Q: The target is a Bet v I/Major latex protein domain-containing protein from Brassica.

Target sequence: MGLSGVLHVEVEVKSPAEKFWVALGDGSPLVKVSAERIETVDLENKSMTYSIIGGEMLEYYKTFKGTITVTPKGGGSILKWSAEFEKTGHEIEDPHVIKDFAVKNFKEIDEYLLKQSSV

Starting nanobody, numbered sequentially along the chain: QVQLVESGGGLVQAEGSLRLSCLVSGDISTVFSIGWYRQAPGKQREFVARIVGGSHIKYADSVRGRFTISKDNSKKTLYLQMGSLQPEDTAVYYCRLLTQGEYWGQGTQVTVSS

All structures and binding effects here are computed, and none has been checked by experiment.

The first candidate changes the binder's threonine 30 to phenylalanine in CDR1 and glycine 101 to phenylalanine in CDR3. What happens?

A: The predicted effect is negative. Thr30 rests against the target's Phe101, while the binder's Gly101 has no steady contact. With both rings added, no reliable binding pose emerges, and neither replacement can be blamed separately.

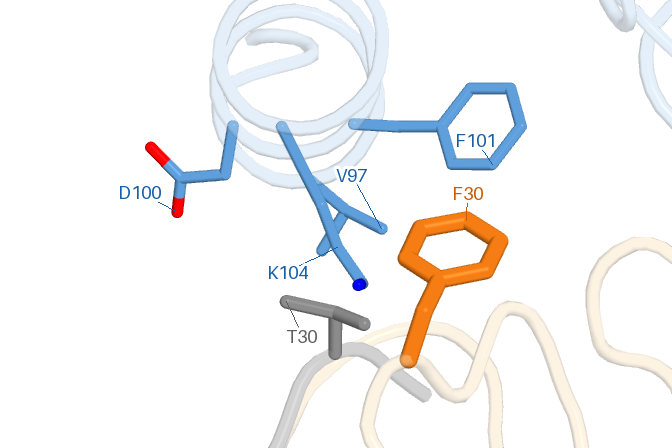
Threonine 30 to phenylalanine near target Val97, Asp100, Phe101 and Lys104, with the old side chain gray, the new one orange and target residues blue. Dashes in these pictures mark polar contacts in a single prediction; the description keeps to bonds found in a majority of the models.

Q: What about phenylalanine 32 to tyrosine in CDR1?

A: It ranks worse, so the starting design stays. Phe32 sits among the target's Val33, Glu56, Met57, Tyr60, Val97, Ile98 and Phe101. Tyrosine leaves the pose uncertain, perhaps because this largely hydrophobic patch has little room for an added hydroxyl.

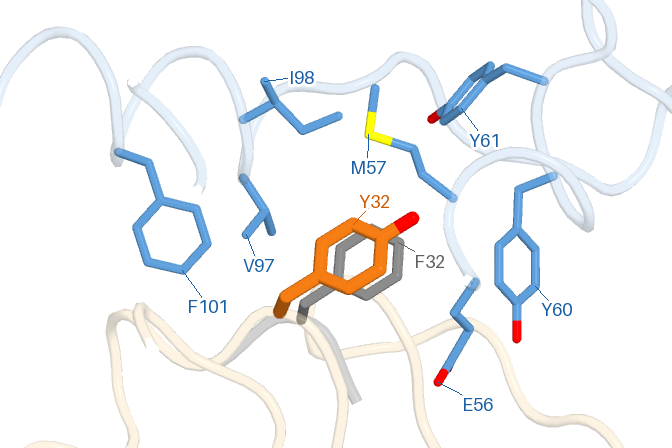
Phenylalanine 32 to tyrosine among target Met57, Tyr60, Val97 and Phe101.

Q: And phenylalanine 32 to tryptophan, with histidine 56 to lysine in CDR2?

A: This pair is expected to hurt. Phe32's packing and His56's contacts with target Glu91 and Ile92 give way to an unresolved pose. Tryptophan may crowd the patch, though the lysine could also be responsible.

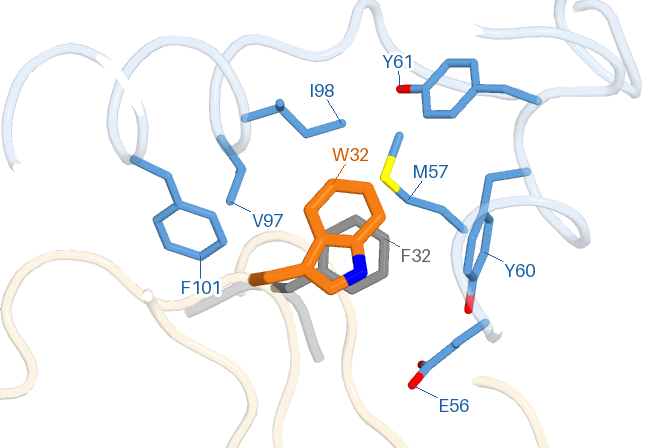
Phenylalanine 32 to tryptophan among target Met57, Tyr60, Val97 and Phe101.

Q: How do arginine 50 to phenylalanine and serine 55 to asparagine fare in CDR2?

A: Predicted affinity is lower, with no dependable pose. Arg50 forms salt bridges with target Glu56 and Glu59 and a hydrogen bond with Tyr60, while Ser55 hydrogen-bonds to target Glu93. Phenylalanine cannot pair with those acids, a plausible cause, although it is not tested alone.

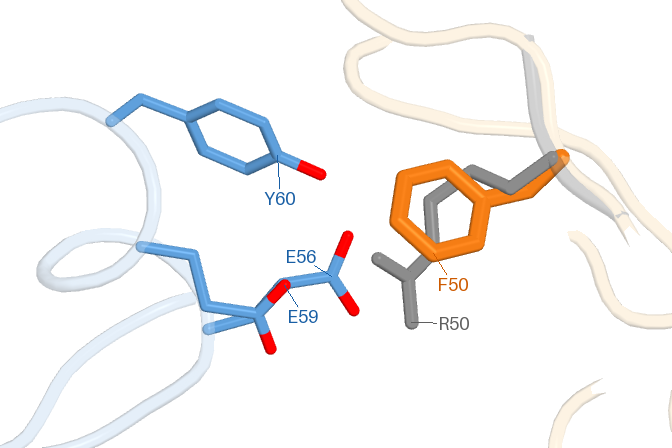
Arginine 50 to phenylalanine, overlaid on the earlier pose beside target Glu56, Glu59 and Tyr60.

Q: What does threonine 30 to tyrosine do by itself?

A: The candidate ranks worse. Threonine packs against target Phe101, but with tyrosine the binder cannot be placed confidently. This suggests that a large ring fits poorly here, even beside an aromatic partner.

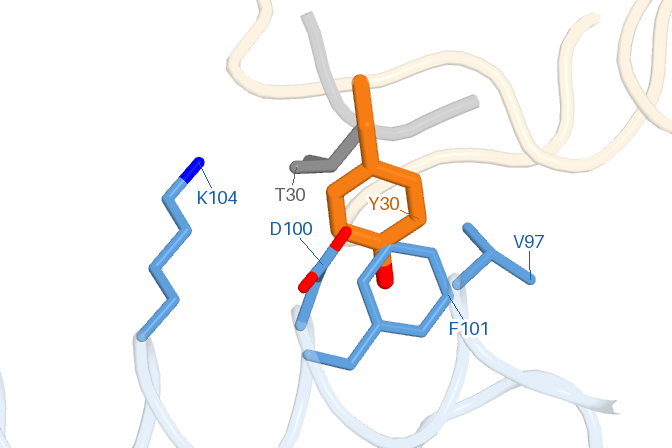
Threonine 30 to tyrosine, overlaid on the earlier pose near target Asp100 and Phe101.

Q: Suppose the replacements are threonine 30 to tryptophan and serine 55 to tyrosine?

A: Their predicted effect is negative. Both small residues, which touch target Phe101 and Glu93 respectively, become bulky, and the pose is again uncertain. That fits crowding at position 30 without clearing Tyr55.

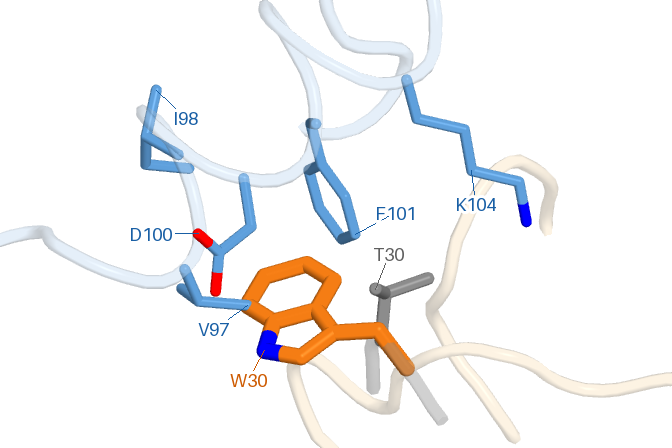
Threonine 30 to tryptophan, overlaid on the earlier pose near target Val97, Asp100 and Phe101.

Q: Take threonine 30 to tyrosine, phenylalanine 32 to threonine, serine 33 to threonine and leucine 98 to alanine. What is the result?

A: The combination is expected to hurt and yields no reliable pose. Besides positions 30 and 32, it alters Ser33 in CDR1, which hydrogen-bonds to target Glu56, and Leu98 in CDR3, which packs against target Val33 and Glu56. Tyr30 is unfavorable alone, so little can be concluded about the others.

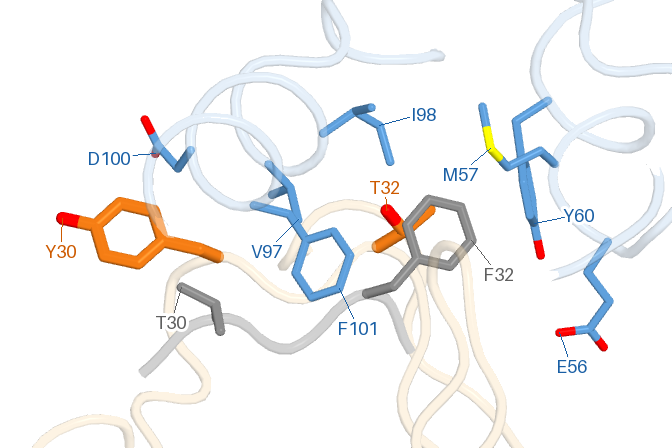
Phenylalanine 32 to threonine and threonine 30 to tyrosine near target Glu56, Tyr60, Val97 and Phe101.

Q: What about threonine 30 to serine with phenylalanine 32 to valine?

A: This ranks better and becomes the best design so far. Ser30 only grazes target Val97, Asp100 and Phe101, and Val32 keeps just Tyr60 and Phe101 from the ring's many partners. However, the binder's Gln100 gains a hydrogen bond between its backbone and that of target Lys32. Smaller CDR1 side chains may let CDR3 settle closer, though the credit belongs to the pair.

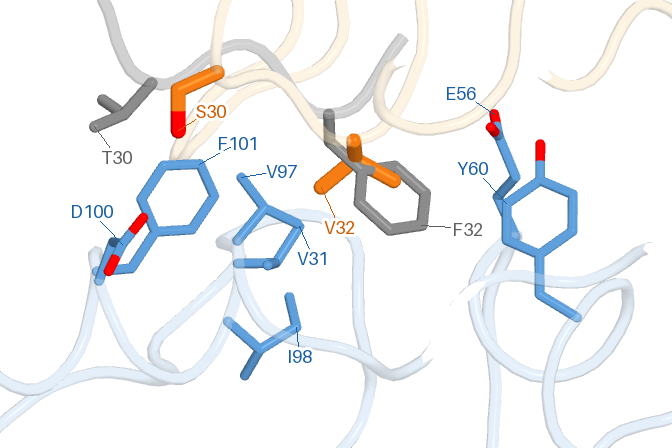
Phenylalanine 32 to valine and threonine 30 to serine near target Tyr60, Val97, Asp100 and Phe101.

Q: On that design, what follows from serine 55 to methionine and glutamine 100 to alanine?

A: Predicted affinity is much lower. Ser55 only brushes target Glu93 in this design, but Gln100 packs against target Phe101 and makes the backbone bond to Lys32. The candidate has no trustworthy pose. Losing glutamine's packing is a likely contributor, though methionine may add to it.

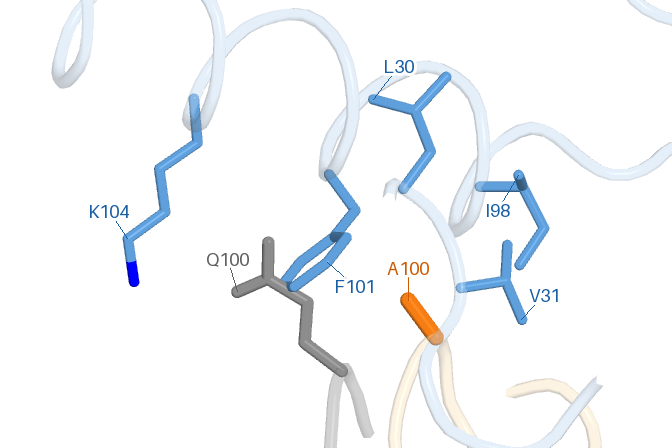
Glutamine 100 to alanine near target Leu30, Val31, Phe101 and Lys104.

Q: And histidine 56 to alanine alone?

A: It is expected to help and is carried forward. Alanine touches target Glu91 just as histidine does, while the binder's Lys58 switches its salt bridge from target Glu59 to Glu91. The ring appears dispensable, and removing it may give that lysine access to Glu91.

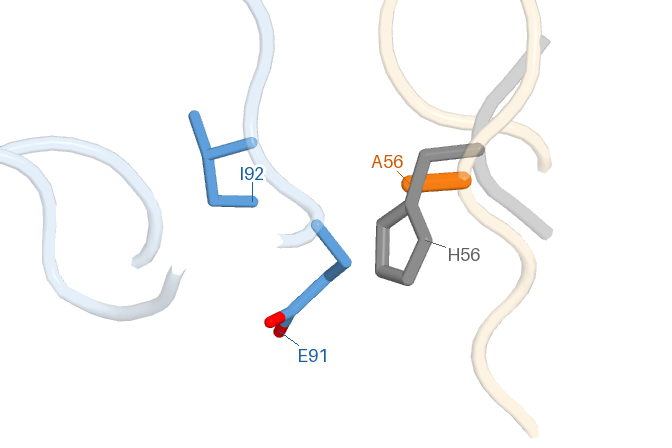
Histidine 56 to alanine beside target Glu91 and Ile92.

Q: How about arginine 50 to lysine with serine 55 to alanine?

A: The predicted effect is positive, making this the best design so far. Lys50 preserves the salt bridges to target Glu56 and Glu59 and the hydrogen bond to Tyr60, and its packing shifts from Glu56 to Tyr60. Ala55 gives up the hydrogen bond to target Glu93 that serine makes in the preceding design. Positive charge thus seems more important than arginine's shape, but either replacement could supply the gain.

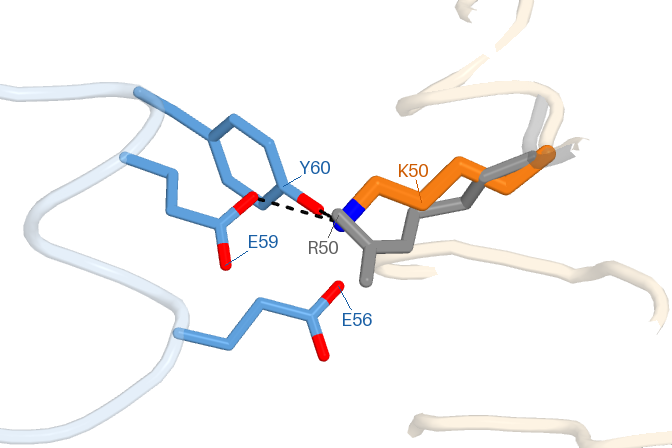
Arginine 50 to lysine beside target Glu56, Glu59 and Tyr60.

Q: What happens with valine 31 to serine in CDR1 and threonine 99 to glycine in CDR3?

A: The candidate ranks far worse. Position 31 skims target Val97 before and after, and position 99 loses only a faint contact with target Val31. The binder's Gly54 loses its backbone hydrogen bond to target Glu93, while Ala55 gains packing there. These small shifts do not readily explain so large a drop; the original branched residues may help shape the loops.

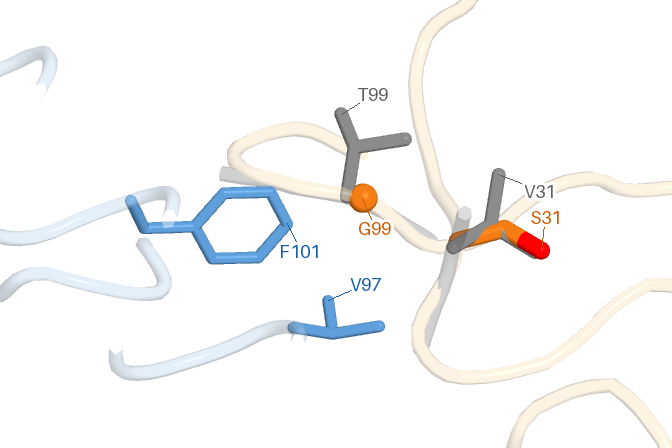
Threonine 99 to glycine and valine 31 to serine near target Val97 and Phe101.

Q: And leucine 98 to proline?

A: This is expected to hurt greatly. Leucine lies against target Val33 and Glu56, whereas proline gives no convincing pose. It shortens the hydrophobic side chain and constrains the backbone, either of which could disturb CDR3.

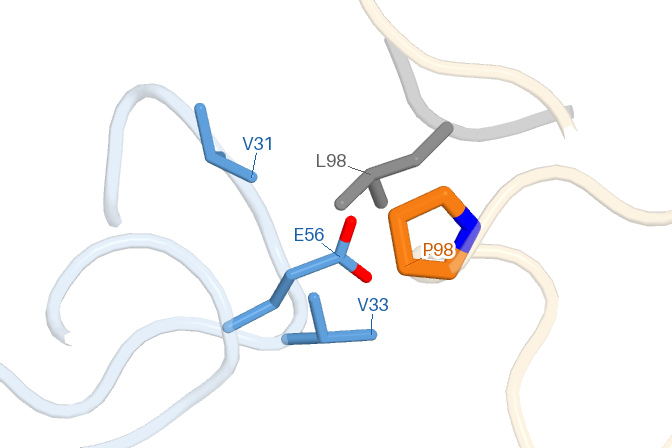
Leucine 98 to proline, overlaid on the earlier pose near target Val31, Val33 and Glu56.

Q: Consider serine 29 to glycine, glycine 53 to threonine, alanine 56 to proline and glycine 101 to isoleucine. How do they fare?

A: Predicted affinity is higher, and all four are kept. Thr53 packs against target Val97, where glycine only grazed Glu93, and Ile101 adds packing on target Lys32. Pro56 still touches target Glu91, while position 29 still has no steady partner.

Elsewhere, the binder's Ser30 gains a hydrogen bond to target Asp100, Lys58 regains Glu59, and Gly54's bond to Glu93 now joins the two backbones. Val32 and Lys50 stop packing on target Tyr60. The new packing may outweigh those losses, but no replacement is isolated.

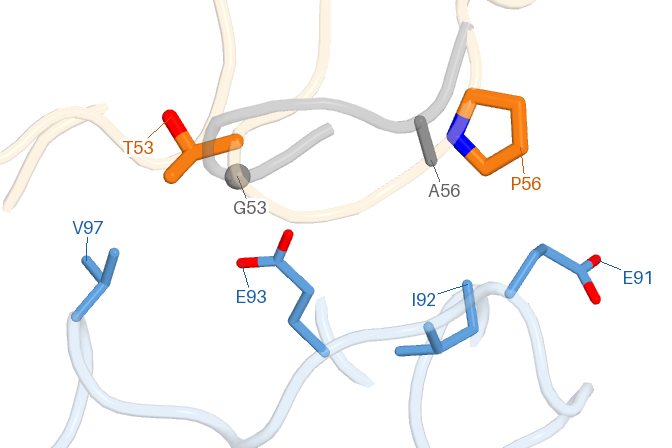
Alanine 56 to proline and glycine 53 to threonine near target Glu91, Ile92, Glu93 and Val97.

Q: What about serine 33 to lysine with proline 56 to valine?

A: The predicted effect is strongly negative. Ser33 hydrogen-bonds to target Glu56 and Pro56 touches target Glu91, but the candidate cannot be placed reliably. Lysine might seem suited to an acid, yet the binder's Lys50 and Arg96 already engage Glu56. Another long, positive side chain may crowd them, and valine's part is unknown.

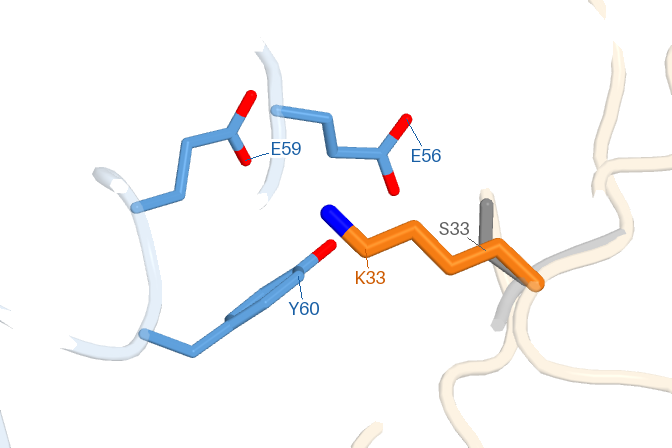
Serine 33 to lysine, overlaid on the earlier pose beside target Glu56, Glu59 and Tyr60.

Q: What does arginine 96 to asparagine do in CDR3?

A: It ranks far worse. Arginine forms a salt bridge with target Glu56, and the shorter, neutral asparagine leaves the pose unresolved. Since this is the only replacement, arginine's charge and reach probably matter.

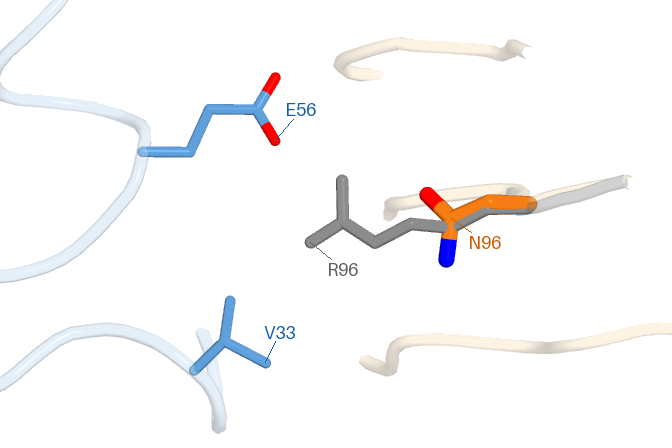
Arginine 96 to asparagine, overlaid on the earlier pose near target Val33 and Glu56.

Q: And threonine 99 to aspartate with glutamine 100 to glycine?

A: Predicted affinity is far lower, with no dependable pose. Thr99 makes only light contact with target Val31 and Phe101. Gln100, however, packs on Phe101 and hydrogen-bonds to the target's Lys104, Asn105 and the backbones of Leu30 and Lys32. Glycine removes the side chain behind much of that network, though aspartate may also contribute.

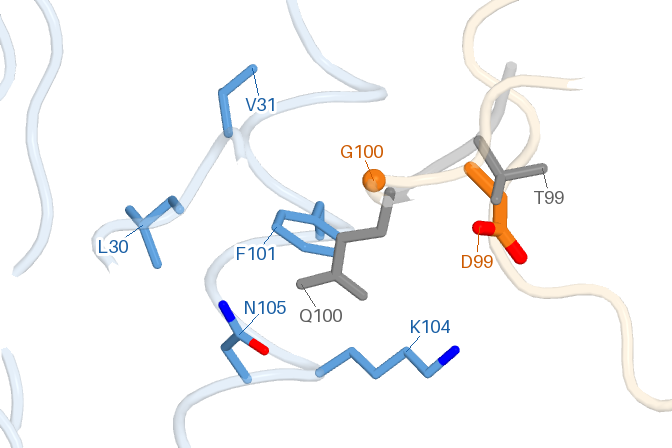
Glutamine 100 to glycine and threonine 99 to aspartate near target Leu30, Phe101, Lys104 and Asn105.

Q: Which design is best overall?

A: The one carrying Gly29, Ser30, Val32, Lys50, Thr53, Ala55, Pro56 and Ile101. It ranks far better than the start, and its modeled interface is confident.

Its sequence: QVQLVESGGGLVQAEGSLRLSCLVSGDIGSVVSIGWYRQAPGKQREFVAKIVTGAPIKYADSVRGRFTISKDNSKKTLYLQMGSLQPEDTAVYYCRLLTQIEYWGQGTQVTVSS

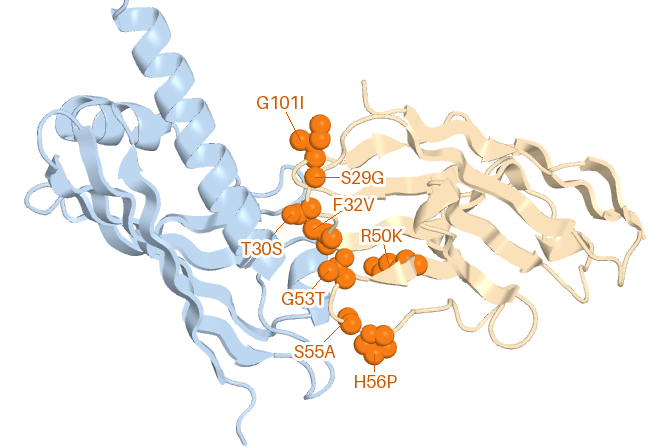
The whole final complex, with the target pale blue, the binder pale orange and side chains that differ from the start as orange spheres.

Q: What does this target want from a binder?

A: The predictions favor positive side chains facing the target's Glu56 and Glu59, supplied by Lys50, Lys58 and Arg96, with a small hydrogen-bonding Ser33 alongside.

Around target Phe101, they favor compact residues: Ser30, which also bonds to Asp100, and Val32, which also touches Met57. Gln100 adds packing and a wide hydrogen-bond network. Leu98 and Ile101 offer aliphatic surfaces to target Val33 and Lys32. In CDR2, modest side chains suit the surface, with Val52 on target Tyr60, Thr53 on Val97 and Pro56 on Glu91, while Gly54 bonds to Glu93 through its backbone.

The predictions argue against aromatic rings at binder position 30, anything larger than phenylalanine at 32, proline at 98 and loss of charge at 96. Candidates that remove the charge at 50, put lysine at 33, trim Gln100 or replace Thr99 also rank worse, though always with a second replacement that may share the blame.